Target, a helix-turn-helix transcriptional regulator from a Euryarchaeota archaeon (possibly a single domain of it): MGSTPVEPPVPIVPFKNCPIATSLGVLGRKWSLLIIRDIGWKRADRFNALLRTIPGLTPRMLALRLSELEDADMIHRVETHNSPKLVRWALTKKGEDIMPVLMRLVAFGSRWFPERIFEDERPRTLAEIYPENGGNHPWITGAPD

Starting antibody Fv: VH: EVQLQQSGAELVKPGASVKLSCTASGFTISDKYMHWVKQRPEKGLEWIGRIYAGLGLKKYDPKFQDKATITADTSSNTAYLQLSSLTSEDTAVYYCAGQHELDLAYWGQGTTLTVSS VL: DIQMTQSPASLSASVGETVTITCRASGNIHSELAWYQQKQGKSPQLLVYNADSLEDGVPSRFSGSGSGTQYSLKINSLQPEDFGSYYCQHTFVTPWTFGGGTKLEIK

Modelled complex:
């Protein structure tokens, strides 16, 4: 493990507002990233499906988070043809850009919390978890590290 | 003791624009949704739209998409409703409402807008 | 968009009677439904949220019920102060549409 701190990068353009703080205004609410995960990763696209995939999430909290994510254009409703209308959600392109961020959280958790995550409690890298040349998957190669 | 204080009654001519205001006390709008609701005489309540003031995120009923513009000024704790190209159909009482969880728990007193030649 | 159909549009009743107002949603709203009371010349006031939870200060003679697409507001033993207009609103997905309203009048 490295003993020399990495020098922080310096942006060549000024920020009017911090992009991390701005992103957390939407994504930093409890359940929001897990809802995005399950829509994009688990293909859970309906209200009751999302309730089943996220332990501890209540119906009112799910409704509130979906409303906020839709307003922020992270998810959108997909039209259905039958009556009564069934509401289904999918990630927008903006929402899909979160999937690489979630992959970095997998990397962080797998390194630093292996006792909680793995039966043998040993830390792992993304390459060890996703060995099929993880460098090719868009979620691993996308969005800046 | 949340209070929403709306601007006073307006009498305007067709074709004009008007901007109504709603100032909150007892809570800070920057982390809240603020809503606008229309009520015409002999008609029910119609949801116009809402704003999440901290990020400026807006949503409108499609019926009002080209009529209404919702804005907020977090420094003055005030939400605004601008209505353009006014016609007699815009004569109504306009309410602002503050959201708590998923409900309109706080209501202003309403602003009467009359559009008349 | 999800539409709310409220009935009846008007209702005449006497003090002491029990009345029921209904709302039907055009799609499942998962109990995200509010009821409002509006007295003449006043702003609407929240009565019931989440279909069946009473807002603080609302008398227990009011009760909400329902799930899925069908919801009701029941007022037991009507009092003089209960006359006015009532509106349902779903709060599941935008637009947060209201029902058409029910005007409750003294018979």
């Amino acid at each position: 493990m490295g003993s020399t701190p990495v020098e922080p990068p310096v942006p060549i353009v000024p920020f009017k507002n911090c992009p991390i703080a701005t992103s957390l205004g939407v994504l930093g609410r409890k359940w929001s990233l897990l809802i995005i995960r399950d829509i994009g990763w688990k293909r859970a696209d309906r209200f009751n499906a999302l309730l089943r995939t996220i332990p501890g999430l209540t119906p009112r909290m799910l409704a509130l988070r979906l409303s906020e994510l839709e307003d922020a254009d992270m998810i959108h409703r997909v039209e259905t043809h039958n009556s009564p209308k069934l509401v289904r959600w999918a990630l927008t392109k903006k929402g899909e850009d979160i999937m690489p961020v979630l992959m970095r959280l997998v990397a962080f958790g797998s390194r630093w919390f292996p006792e909680r995550i793995f039966e043998d409690e040993r830390p792992r890298t993304l390459a060890e978890i996703y060995p099929e040349n993880g460098g090719n998957h868009p979620w691993i190669t996308g969005a800046p590290d | 003791e949340v209070q929403l204080q709306q601007s006073g009654a307006e009498l305007v001519k067709p074709g004009a624009s008007v901007k109504l205001s709603c100032t909150a006390s007892g809570f800070t709008i920057s982390d809240k949704y603020m809503h606008w609701v229309k009520q015409r005489p002999e008609k029910g309540l119609e949801w116009i739209g809402r704003i999440y003031a901290g990020l400026g995120l807006k949503k409108y009923d499609p019926k009002f998409q080209d009529k209404a513009t919702i804005t907020a000024d977090t420094s003055s704790n005030t939400a605004y409703l601008q209505l353009s190209s006014l016609t007699s159909e815009d004569t109504a009482v306009y309410y602002c409402a503050g959201q708590h969880e998923l409900d309109l728990a706080y209501w202003g007193q309403g602003t009467t807008l009359t559009v008349s030649s | 968009d999800i539409q709310m159909t409220q009935s009846p549009a008007s209702l005449s009743a006497s003090v002491g009677e029990t009345v029921t107002i209904t709302c039907r949603a055009s799609g499942n709203i998962h109990s995200e439904l509010a009821w409002y009371q509006q007295k003449q010349g006043k702003s609407p006031q929240l009565l019931v949220y989440n279909a069946d939870s009473l807002e603080d200060g609302v008398p227990s003679r009011f009760s909400g019920s329902g799930s899925g697409t069908q919801y009701s507001l029941k007022i037991n033993s009507l009092q003089p102060e209960d006359f006015g207009s009532y509106y349902c609103q779903h709060t599941f997905v935008t637009p947060w549409t209201f029902g058409g309203g029910t005007k409750l009048e003294i018979k």

The site centred on a helical stretch of the target carrying Arg60, Ala63, Leu64, Ser67 and Asp71. Around it lay Phe47, the strand residues Arg77, Val87 and Trp89, and the loop residues Arg29 and Lys85. Antibody residues are marked H: (heavy) or L: (light) and numbered sequentially along each chain; unprefixed residues belong to the target.

At the start, CDR-H3 gathered around Arg60, CDR-H1 and CDR-H2 met Asp71, and CDR-L3 lay against Phe47 and the strand residues. Each variant was compared with the baseline, the best design up to that point. All structures and binding effects came from computation, not from experiment.

## Variant 1: CDR-L1

L:His30Tyr left predicted binding unchanged. The histidine had rested against Phe47, and the tyrosine did the same. One flat ring apparently served as well as another beside this aromatic residue, and the starting design remained the baseline.

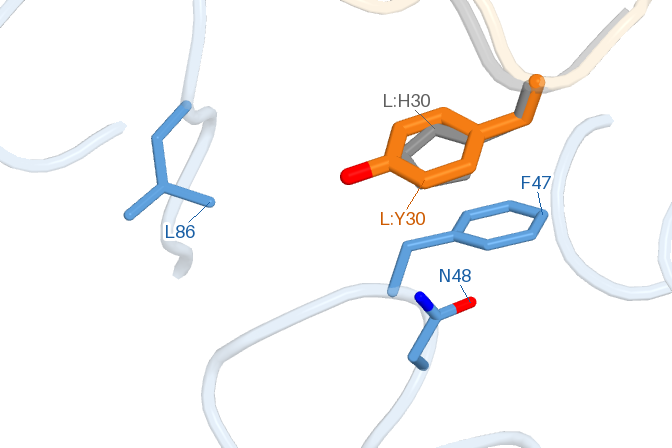
L:His30Tyr near Phe47, Asn48 and Leu86, with the old side chain in gray, the new one in orange and target residues in blue. In every panel, a dashed line is a polar contact in that particular model; the text follows the consensus of the predictions, so the two can differ.

## Variant 2: CDR-L1

With L:Glu32Leu, the antibody was predicted to bind more tightly. The glutamate had formed a salt bridge with Arg60 and packed against both it and Ala63. Leucine gave up the bridge and the Ala63 contact, but stayed against Arg60 and reached Phe47. Elsewhere, H:Leu57, H:Glu101 and L:Val93 gained packing, while H:Arg50 lost its hydrogen bond to Ser67.

Arg60 still had H:Glu101 and H:Asp103 as acidic partners, so nonpolar contact was probably worth more here than another charge. This variant became the baseline.

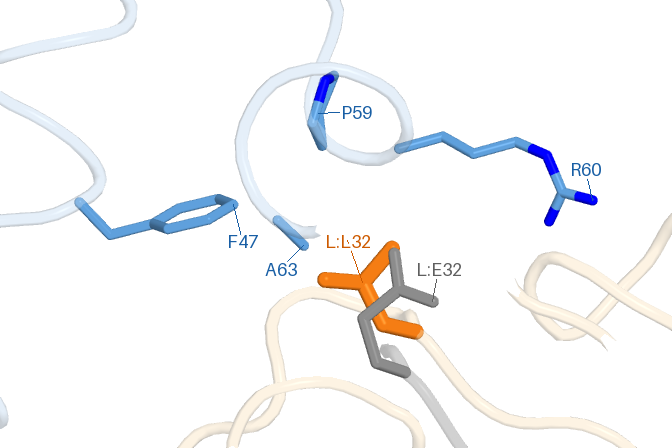
L:Glu32Leu with Phe47, Pro59, Arg60 and Ala63.

## Variant 3: CDR-H3, CDR-L3 and light framework

H:Glu101Ser + H:Leu102Asp + L:Tyr49Pro + L:Thr94Asp greatly reduced predicted binding. H:Ser101 offered Arg60 a hydrogen bond in place of a salt bridge. H:Asp102 supplied a new bridge but lost the leucine's packing on Ala63 and Leu64, and L:Pro49 no longer met Arg60 as the tyrosine had.

L:Asp94 kept the backbone hydrogen bond to Arg77, lost the side-chain one, and brought negative charge near Glu70 and Asp71. Lost packing and repulsion were both plausible causes, although their shares could not be separated. The baseline stood.

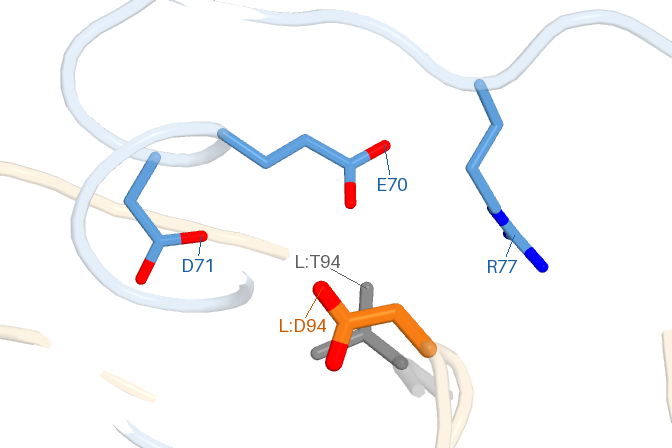
L:Thr94Asp with Glu70, Asp71 and Arg77.

## Variant 4: CDR-H2 and CDR-H3

The modelled interface deteriorated with H:Lys59Tyr + H:His100Glu + H:Asp103Trp. H:Lys59 had lain against Asp71, whereas tyrosine only grazed Asp71 and Arg77. H:Glu100 lost the histidine's faint contact with Arg60. H:Trp103 could not replace the aspartate's salt bridge to that arginine, and H:Glu101 also lost its packing there. The large rings apparently gave little in return for the charged groups they replaced, and none of the mutations was kept.

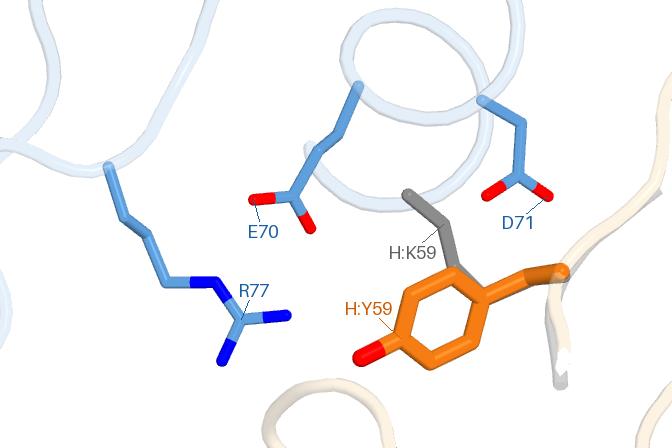
H:Lys59Tyr with Glu70, Asp71 and Arg77.

## Variant 5: CDR-H2

Predicted binding held steady with H:Leu57Met. Both side chains packed against Asp71 and Ala72, which suggested that this position could take either a branched or a flexible nonpolar group. Leucine stayed in the baseline.

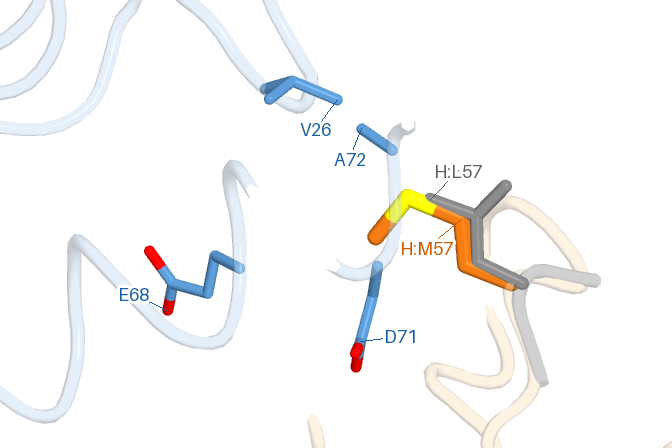
H:Leu57Met with Val26, Glu68, Asp71 and Ala72.

## Variant 6: CDR-H1, CDR-H3 and CDR-L3

The variant H:Tyr33Asp + H:Glu101Gln + H:Leu102Ala + L:Phe92Ser was predicted to bind far more weakly. It could not be placed reliably on the target, so only the old contacts could be examined.

H:Tyr33 had packed on Glu68 and Asp71 and hydrogen-bonded to the latter, while H:Glu101 had paired with Arg60. H:Leu102 had covered Arg60, Ala63 and Leu64, and L:Phe92 had fitted against Phe47, Val87 and Trp89. Shrinking three large side chains and neutralising an acid probably removed too much at once. The baseline was retained.

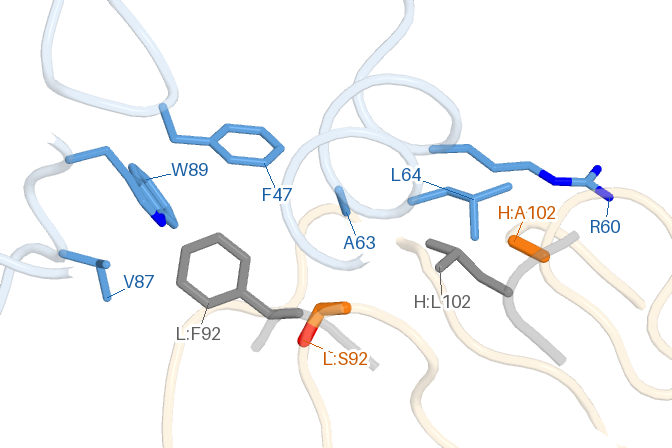
H:Leu102Ala and L:Phe92Ser with Phe47, Arg60, Ala63, Leu64, Val87 and Trp89.

## Variant 7: CDR-H3 and CDR-L1

For H:Glu101Asp + H:Leu102Lys + L:Gly27Phe, predicted binding was sharply reduced. Again the bound arrangement was too uncertain to interpret. The mutations shortened an acid that had reached Arg60, put a positive charge where leucine had packed beside that arginine, and added bulk where glycine had only brushed Lys85.

They were discarded. Variants 3, 6 and 7 all fared badly and all replaced both H:Glu101 and H:Leu102, which implicated the pair without isolating either residue.

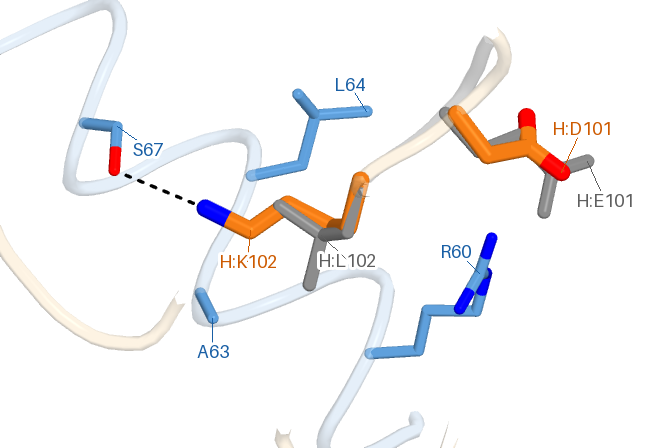
H:Leu102Lys and H:Glu101Asp with Arg60, Ala63, Leu64 and Ser67.

## Variant 8: CDR-H2, CDR-L3 and light framework

H:Tyr52Ala + H:Lys59Asn + L:Tyr49Phe + L:Thr94Asn made no real difference to predicted binding. H:Ala52 lost the tyrosine's hydrogen bond and packing with Arg29, and both L:Phe49 and H:Glu101 had less contact with Arg60. On the other side of the balance, H:Asn59 exchanged packing for a hydrogen bond to Asp71. L:Asn94 hydrogen-bonded to Glu70 and Asp71, retaining only the backbone bond to Arg77.

Neutral amides can donate hydrogen bonds to acids without repelling them, so these gains may have offset the losses. The baseline did not change.

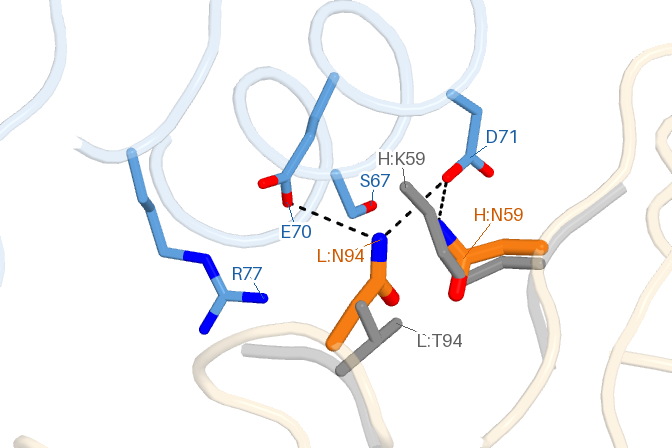
L:Thr94Asn and H:Lys59Asn with Ser67, Glu70, Asp71 and Arg77.

## Variant 9: CDR-H1, CDR-H2 and CDR-L1

With H:Asp31Gly + H:Tyr52Arg + L:Leu32Arg, the antibody was predicted to bind more weakly. H:Gly31 lost a marginal contact with Arg29, and H:Arg52 replaced the tyrosine's interactions there with a like charge, gaining no salt bridge in return. L:Arg32 packed on Arg60 and Ala63 but left Phe47, and L:Val93 lost contact with Trp89.

H:Arg50 recovered its bond to Ser67, but this apparently did not make up for the lost nonpolar packing and the extra charge near target arginines. The set was dropped.

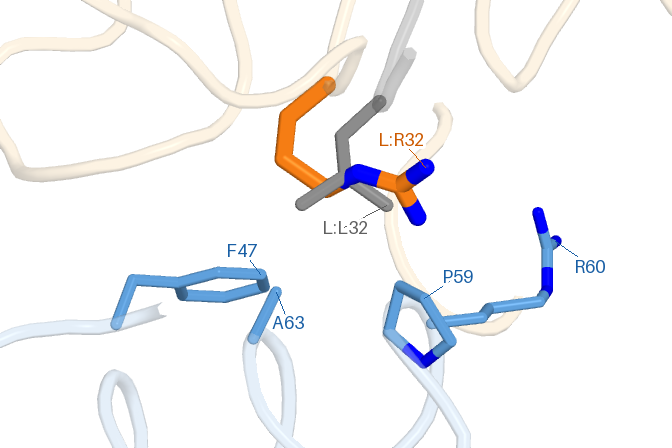
L:Leu32Arg with Phe47, Pro59, Arg60 and Ala63.

## Variant 10: CDR-L3

L:Thr94Glu reduced predicted binding. The glutamate kept the backbone bond to Arg77 and turned the side-chain hydrogen bond into a salt bridge, but it also lay close to Glu70 and Asp71. L:Val93 lost packing on Arg77 and H:Tyr52 on Arg29, while L:Leu32 picked up Pro59.

Repulsion from the neighbouring acids probably outweighed the bridge, a reading consistent with the aspartate in variant 3 and the neutral asparagine in variant 8. A charge has to suit its whole neighbourhood. Threonine was kept.

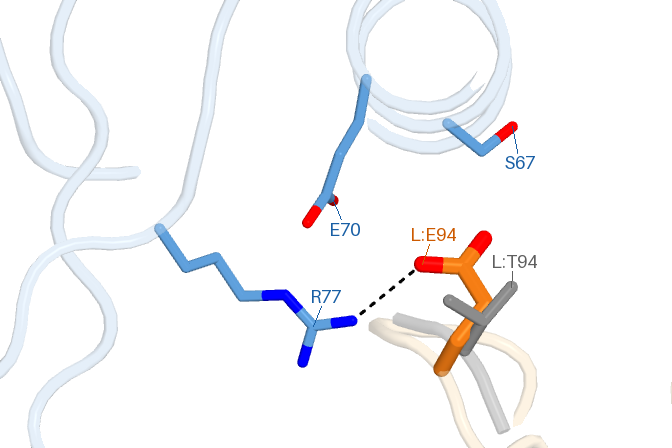
L:Thr94Glu with Ser67, Glu70 and Arg77.

## Variant 11: CDR-H1, CDR-H2 and CDR-L3

The modelled interface improved with H:Ser30Ala + H:Tyr52Lys + L:Trp96Arg. H:Lys52 gave up the tyrosine's contacts with Arg29 and sat near its positive charge, but unlike the arginine in variant 9 it formed a salt bridge with Glu68. Neither H:Ala30 nor L:Arg96 made lasting contact with the target, and nor had their predecessors. L:His30 gained a hydrogen bond to Asn48, while H:Tyr33 lost packing on Asp71 and H:Glu101 on Arg60.

The new bridge was the most visible explanation, although indirect effects of the other mutations could not be excluded. All three entered the baseline.

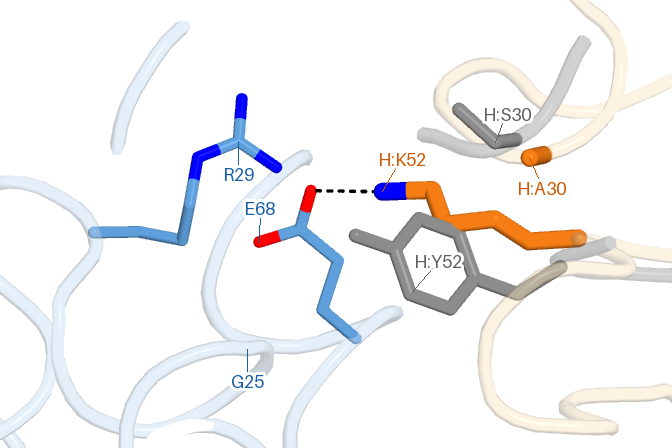
H:Tyr52Lys and H:Ser30Ala with Gly25, Arg29 and Glu68.

## Variant 12: CDR-L1

On this baseline, L:His30Tyr left predicted binding about where it was. Tyrosine preserved the Phe47 contact and packed against Asn48 in place of the histidine's hydrogen bond. The exchange appeared even, and histidine remained.

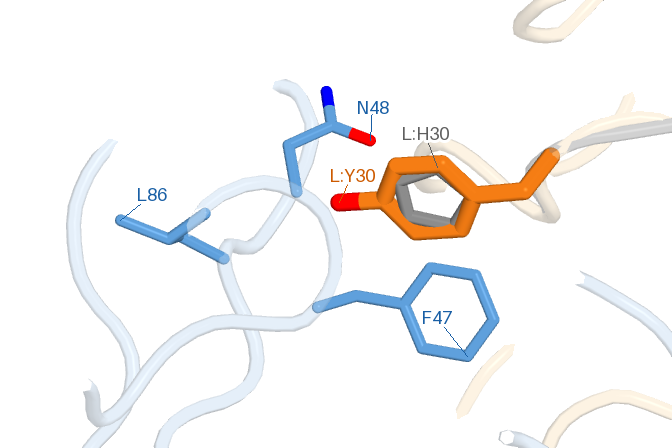
L:His30Tyr with Phe47, Asn48 and Leu86.

## Variant 13: CDR-H3

Predicted binding was essentially unchanged by H:His100Arg. Like histidine, arginine made only glancing contact with Arg60, perhaps too little for its charge to matter. H:Glu101 regained its packing on Arg60 without evident benefit, and the baseline stayed as it was.

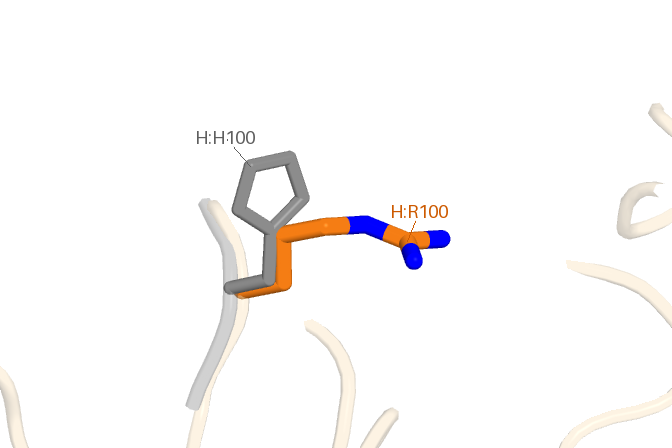
H:His100Arg, with no target residue close enough to be drawn.

## Variant 14: CDR-H2, CDR-H3, CDR-L1 and CDR-L3

H:Lys58Leu + H:His100Arg + L:His30Tyr + L:Thr91Val improved predicted binding. H:Leu58 just reached Asp71, whereas the lysine had made no stable contact, and L:Val91 skimmed Ala63 as threonine had. H:Arg100 and L:Tyr30 behaved as they had singly: tyrosine packed on Phe47 and Asn48, and H:Glu101 again packed on Arg60.

Since those two had been neutral alone, the gain may have come from the other two mutations or from the combination; the contacts did not explain it. All four were carried forward.

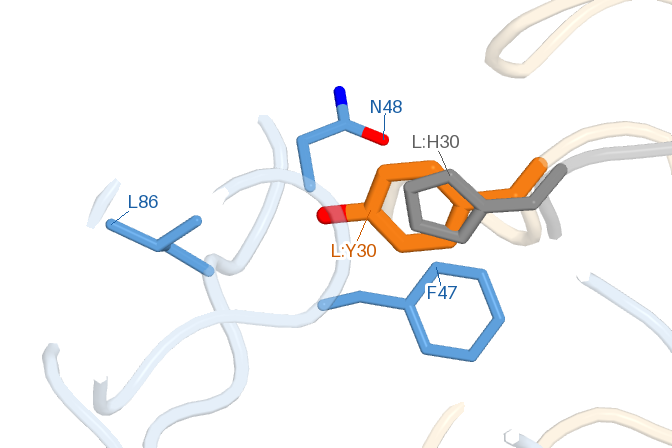
L:His30Tyr with Phe47, Asn48 and Leu86.

## The resulting design

Variant 14 was the best overall, with a confidently modelled interface and predicted binding far tighter than at the start. It carried H:Ser30Ala + H:Tyr52Lys + H:Lys58Leu + H:His100Arg in the heavy chain and L:His30Tyr + L:Glu32Leu + L:Thr91Val + L:Trp96Arg in the light chain.

Final sequence: VH: EVQLQQSGAELVKPGASVKLSCTASGFTIADKYMHWVKQRPEKGLEWIGRIKAGLGLLKYDPKFQDKATITADTSSNTAYLQLSSLTSEDTAVYYCAGQRELDLAYWGQGTTLTVSS VL: DIQMTQSPASLSASVGETVTITCRASGNIYSLLAWYQQKQGKSPQLLVYNADSLEDGVPSRFSGSGSGTQYSLKINSLQPEDFGSYYCQHVFVTPRTFGGGTKLEIK

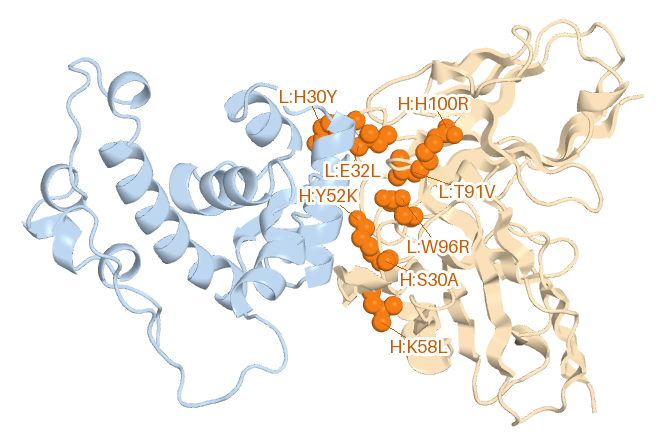
The final complex, with the target in pale blue, the antibody in pale orange and side chains that differ from the start as orange spheres.

## What the target wanted

Around Arg60, the predictions favored a mixture of charge and nonpolar packing: acids at H:101 and H:103, with leucines at H:102 and L:32. L:Glu32Leu was the only mutation shown to improve predicted binding by itself. The patch of Phe47, Val87 and Trp89 was covered by L:Phe92, supported by L:Val93 and a ring at L:30, where histidine and tyrosine did equally well.

Along Glu68 and Asp71, the favored designs offered hydrogen-bond donors and positive charges from H:Tyr33, H:Arg50 and H:Lys52, with leucine or methionine at H:57. Position L:94, between Arg77 and the target's acids, suited a neutral polar residue such as threonine.

The predictions argued against an acid at L:94 and against either charge tried at L:32. They also disfavored combinations that replaced H:Glu101 and H:Leu102 or removed the salt bridge from H:Asp103. A new salt bridge was no guarantee of tighter predicted binding when it cost packing or brought like charges together.